# Redesigning a minibinder for epoxide hydrolase 2

The target is the AB hydrolase-1 domain of epoxide hydrolase 2 from *Caenorhabditis elegans*.

Target sequence: VLLMVHGFPEFWYSWRFQLEHFKHTHRCIAIDMRGYNTTDRPSGISDYNLTHLVEDIRQFIEILELKRVTLAAHDWGAIVCWRVAMLHSNLIDRLVICNVPHPFAFFEVYNMSKEQRNKSWYIYLFQSQYIPEIAMRSNKMKMLEAMFRGSKAGIRNSENFTDEDMLAWKHVFSQPGGTTGPLNYYRDLFNAPAIPRKLQIVQPKVLILWGDEDAFLDKKGAELSVQFCRDCRVQMIRGASHWVQQ

Starting binder: SDDDEEDNRELEENIKSLFPGVFDIDINRDGDRVRVRFRLRTDEGVFLIIIYKDPNFVRIRIRQIER

Predicted complex (target, then binder):
Amino acid sequence: VLLMVHGFPEFWYSWRFQLEHFKHTHRCIAIDMRGYNTTDRPSGISDYNLTHLVEDIRQFIEILELKRVTLAAHDWGAIVCWRVAMLHSNLIDRLVICNVPHPFAFFEVYNMSKEQRNKSWYIYLFQSQYIPEIAMRSNKMKMLEAMFRGSKAGIRNSENFTDEDMLAWKHVFSQPGGTTGPLNYYRDLFNAPAIPRKLQIVQPKVLILWGDEDAFLDKKGAELSVQFCRDCRVQMIRGASHWVQQ
Amino acid sequence: SDDDEEDNRELEENIKSLFPGVFDIDINRDGDRVRVRFRLRTDEGVFLIIIYKDPNFVRIRIRQIER
């Protein structure tokens, strides 16, 4: 089973190319995370704590009796799934991580890299109430266009993200409460529970895929993550942005 | 310094690229402290946003300044 977990601001459709490619060789599942699209949107910021997000993935695997899955994750999905692999390694056969370092590698990068600190400024704005939601909704959701089609952050192969795809994103995130749940991931990020020291090393085999033109995450984090994995391979994707699966 | 000028330019470009409607960006650095101030035009008005960051704190001030 290939279980695919999206990030911010995305939904299951970010995995459309992987779903099409792997459908003949794997049972493929792409989910909508808590607060996204049609998945339940609890109203409290604390409802988006990493404890709950990790538990959502664990329960999904166990309730559907998926055994040991290949877990593929991008962005916020990867933040969650790094922790899933550390805390529930028995559920995971292989881990594929896109463009997010192991949490301890991120800590190292943030402290050593001015580039990472500059790329992280949006996270601080997302801590405030109301204004991030207003910003995302404003100007016909132009912020989404900037993220996926803009020159700095956007998808490099523009044919892979069509006008119809942009309309689908705008539809999903314009639903009532459609931006607040996703933003609450950031608002509760700093309340993430500590990881027991004995579990810091990821036991499943890991493949890290990383677009080297990522506007949000410094690529130094990819190699620094290797030290926290029992068995890890890093593959840089030259010329790619943050949206490597698209 | 030259390093600060390049860092400020890079940060300004990051803010502009992500947040359509941003204008009047002012970045001040004093040692490890950074103050970023900008205006944001939205469908609900213009907001003044000031973010203070040092190694220990982040503080955010937001005020609506136009409708």

Nothing here has been assayed; all structures and effects on binding are a model's predictions.

## The binder's helix

Q: Binder E10 sits near a like charge, target E115. What does E10T do?

A: It ranks level with the start, which remains the current lead. Threonine removes the charge pairing and only grazes target N118, while binder D7 loses its salt bridge to target K114, perhaps cancelling any benefit.

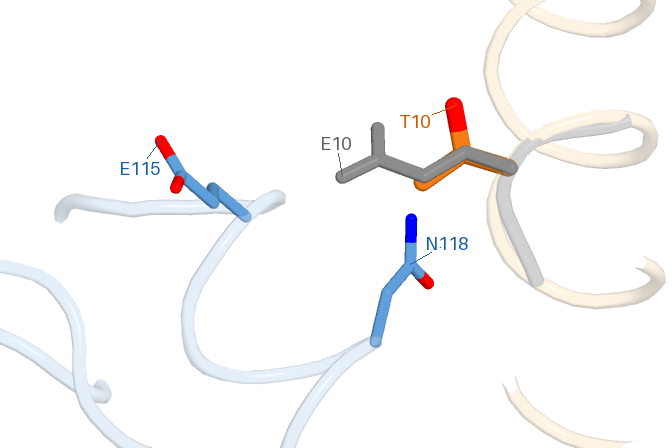
E10T near target E115 and N118, with the old side chain gray, the new one orange and target residues blue. These views use one predicted model apiece and draw its polar contacts as dashes; the text follows the consensus of the predictions, so the two can differ.

Q: Binder L11 rests against target N118 and W121. How does L11V fare?

A: The swap is predicted to stabilize the complex and joins the current lead. Valine keeps both contacts, and binder D7 and E10 gain hydrogen bonds to N118. The shorter side chain may let the helix settle closer.

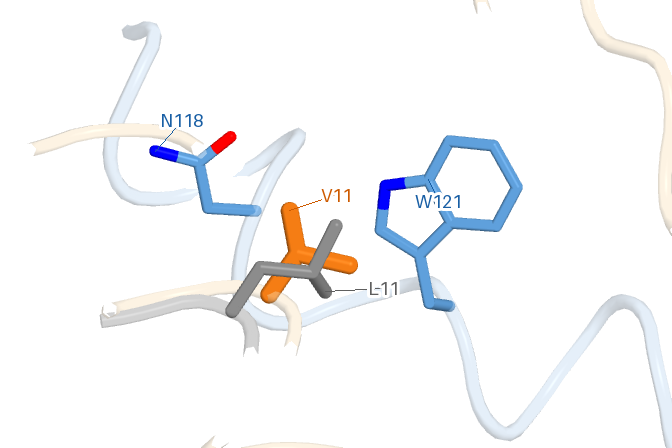
L11V beside target N118 and W121.

Q: Binder D2, at the start of the helix, has no lasting target contact. Does D2P matter?

A: The ranking hardly moves, and D2 stays. Proline makes no stable contact either, though binder D3 gains a salt bridge to target K114.

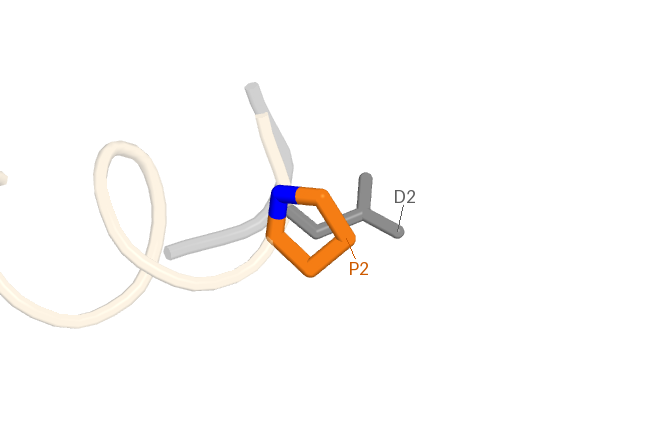
D2P, with no target residue near enough to draw.

## Helix and sheet around target W121

Q: Binder K53, on the third strand, lies against target W121 and Y124. What follows from K53Q?

A: This design scores below the current lead. Glutamine touches the same rings, while binder E13 loses a salt bridge to target K152. The local contacts leave the drop unexplained.

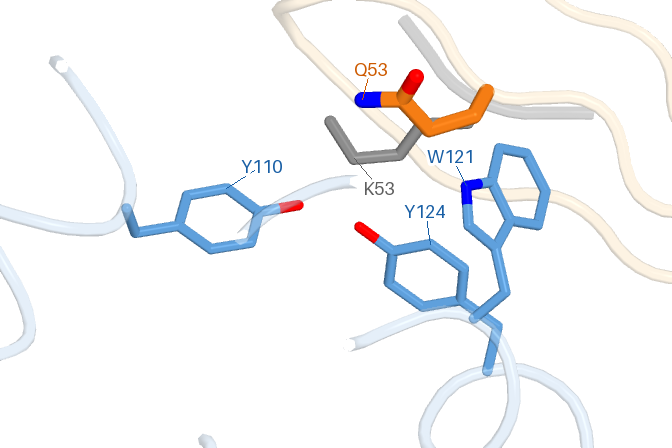
K53Q with target Y110, W121 and Y124.

Q: Binder E10 now hydrogen-bonds to target N118, and V11 touches N118 and W121. What if E10Q is paired with V11L?

A: The pair ranks lower. Q10 keeps the hydrogen bond and L11 both contacts, but binder D7 lets go of N118. That fits the earlier preference for valine, although glutamine's share cannot be separated.

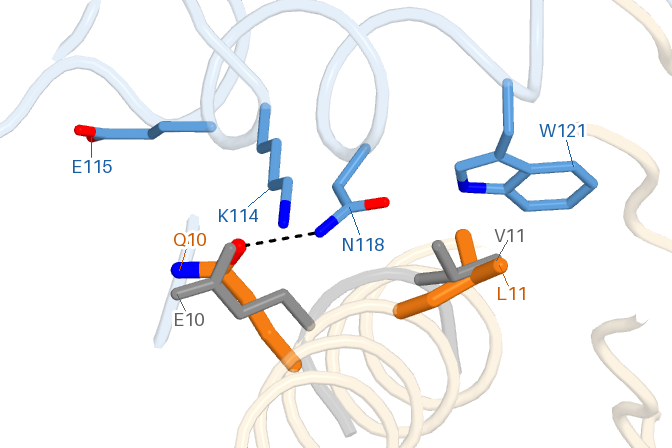
E10Q and V11L near target K114, E115, N118 and W121.

Q: Binder N14 hydrogen-bonds to the backbone of target K119, W121 and Y122, while K53 meets target W121 and Y124. What do N14W and K53Y do together?

A: They score about even with the current lead and are not kept. W14 retains the K119 bond and spreads over target W121, K152, A153, A215 and F216; Y53 adds a bond to the backbone of target R117. Binder E10 loses N118 and V11 loses W121, so the bulkier rings may simply trade some contacts for others.

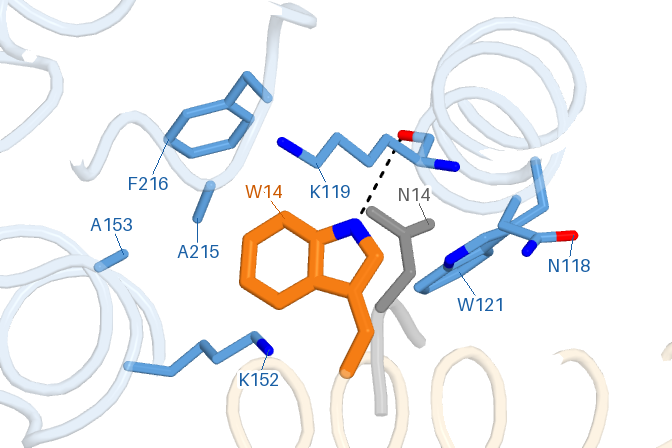
N14W among target N118, K119, W121, K152 and F216.

Q: Binder I15 contacts target W121, and F38, on the second strand, skims target L125. How does a round of I15L and F38I turn out?

A: It yields a better predicted binder, now the current lead. L15 reaches both target W121 and Y122, while I38 still only skims L125. Binder P20 picks up target A146 and I51 picks up Y124, although N14 loses its backbone bonds. Improved nonpolar fit may outweigh that loss, but neither swap is tested alone.

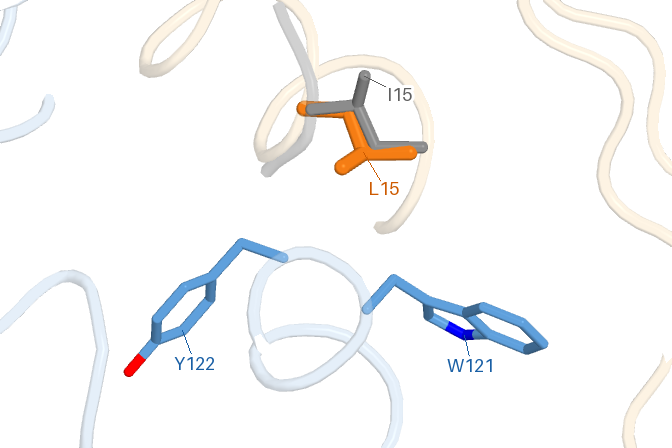
I15L beside target W121 and Y122.

Q: Binder V11 touches target N118 and W121, L15 touches W121 and Y122, I38 brushes L125, and Y52 has no regular target partner. What about V11L, L15I, I38F and Y52F?

A: The combination is predicted to destabilize the complex. L11 and F38 keep their positions' contacts, but I15 and F52 hold none, and binder D7 again loses N118. Undoing the accepted swaps is the likely cost, though Y52F may contribute.

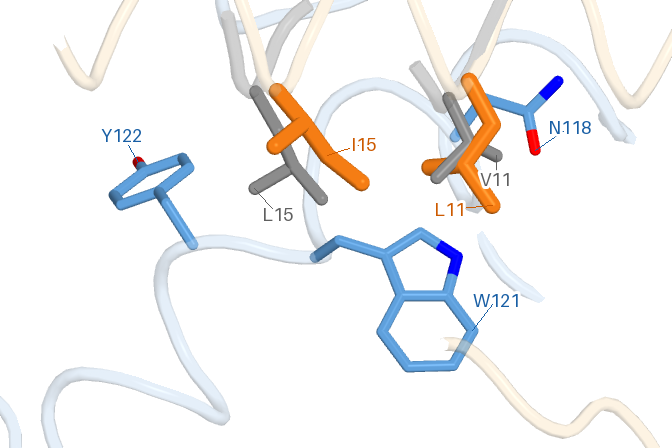
V11L and L15I with target N118, W121 and Y122.

## The helix end and the strands

Q: Binder S17 leans on target K152, and I60, on the fourth strand, on target Q127. Where do S17N and I60V leave the design?

A: They leave it ranked about the same, so the current lead stands. N17 keeps K152, and V60 only brushes target Y124 and S128. Binder I49 gains target L125 as L15 loses Y122, possibly an even exchange.

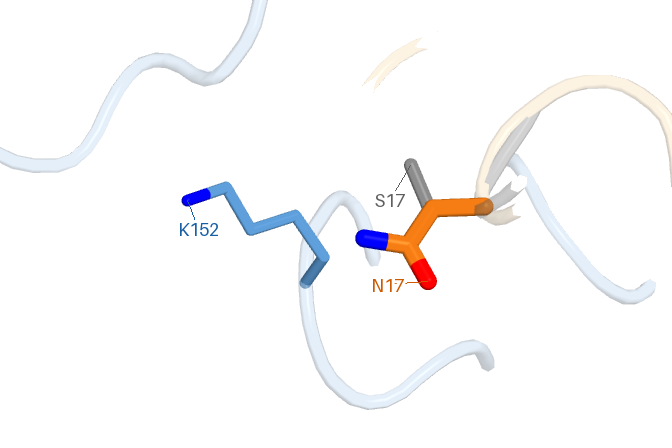
S17N next to target K152.

Q: Binder K53 now hydrogen-bonds to target Y110 besides touching W121 and Y124. What does K53Y do alone?

A: It scores neither above nor below the current lead, and lysine stays. Tyrosine gives up the hydrogen bond but still meets both rings, where its broad face may compensate.

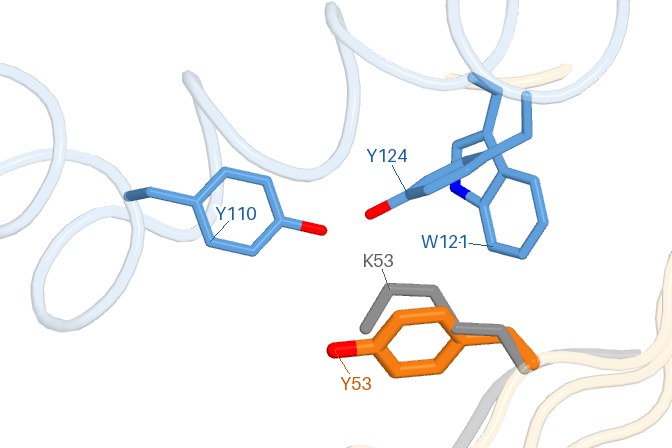
K53Y among target Y110, W121 and Y124.

Q: On the binder's fourth strand, I60 meets target Q127 and I62 meets target I131, while F57 and Q64 lack consistent target contacts. What comes of F57R, I60V, I62T and Q64L?

A: This round ranks higher, and all four swaps enter the current lead. T62 keeps I131, V60 grazes target Y124, Q127 and S128, and R57 and L64 stay out of the interface. Binder F47 gains target I134 and I49 gains L125, while K53 loses its Y110 bond. The sheet may seat better, but no single swap can take the credit.

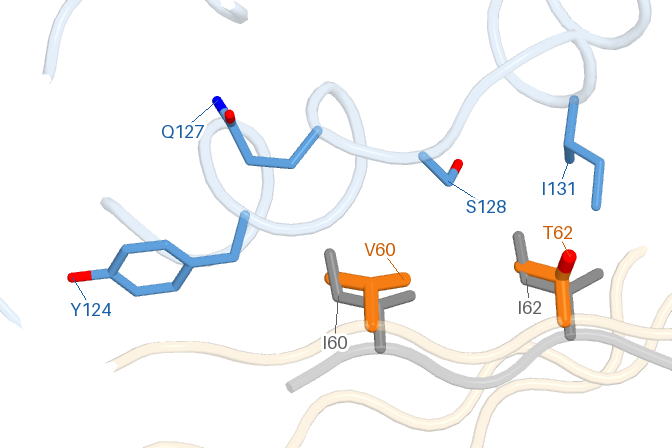
I60V and I62T with target Y124, Q127, S128 and I131.

Q: Binder S17 still rests on target K152. How does S17I compare?

A: The result is a poorer predicted binder. Isoleucine adds target F216, and binder N14 changes backbone partners, but D7 loses its K114 salt bridge and P20 loses target A146. A branched nonpolar group here may shift the helix.

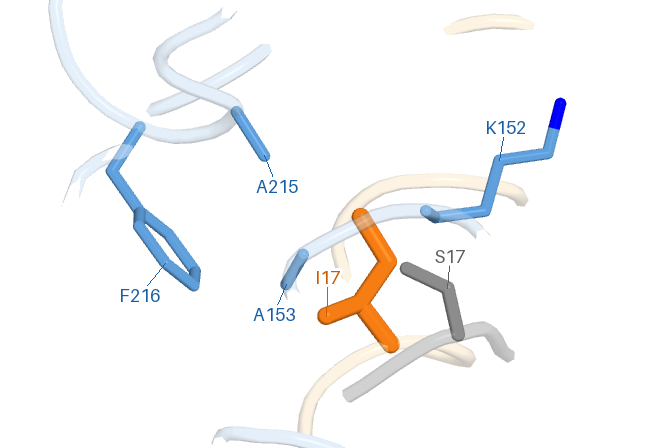
S17I near target K152, A153, A215 and F216.

Q: With binder K53 lying against target W121 and Y124, what does K53I do?

A: It scores below the current lead. The contacts are unchanged and offer no explanation. Since glutamine also falls short and tyrosine holds level, reach may count for more than hydrophobicity here.

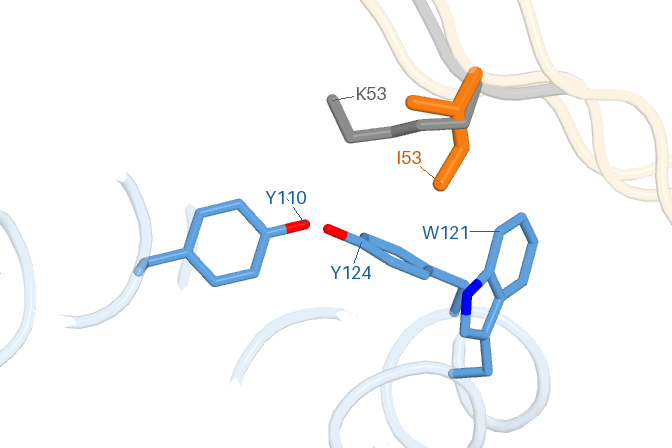
K53I beside target Y110, W121 and Y124.

Q: Binder V34, on the second strand, touches target W121. What is the effect of V34Y?

A: Predicted stability is essentially unchanged, and valine stays. Tyrosine has the same partner; binder L18 gains target M143 and M147 without evident benefit.

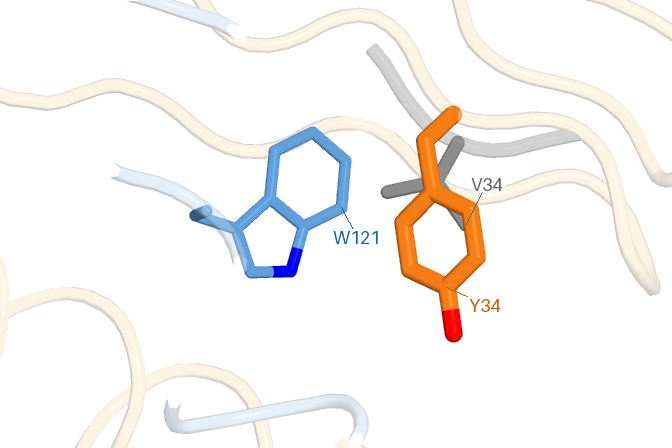
V34Y against target W121.

## The whole interface

The best design carries L11V, I15L, F38I, F57R, I60V, I62T and Q64L. It ranks far higher than the start, and its interface is predicted with confidence.

Final binder: SDDDEEDNREVEENLKSLFPGVFDIDINRDGDRVRVRIRLRTDEGVFLIIIYKDPNRVRVRTRLIER

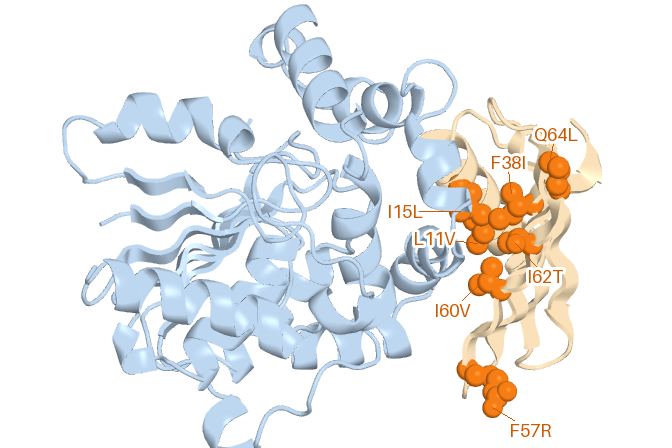
The final complex, with the target pale blue, the binder pale orange and side chains that differ from the start as orange spheres.

The predictions favor a close, largely aliphatic cover for target W121, Y124 and L125, supplied by binder V11, L15, V34, V36, I49, I51 and V58. Valine is preferred to leucine at 11, while L15 with I38, and the fourth-strand swaps, are supported only as sets. Position 53 suits lysine or tyrosine.

Polar contacts border this patch: binder D7 and E10 bond to target N118, and D7 and E13 pair with target K114 and K152 respectively. Binder L18, F19, P20 and F47 add nonpolar contacts, and loop residues T42, D43 and E44 engage target I134 and R137 to N139, though none of these is varied.

The predictions argue against glutamine or isoleucine at 53 and isoleucine at 17, where a small polar residue suffices. Larger aromatics at 14 and 34 bring no predicted gain in the designs tried, so added contact alone is a weak guide for this target.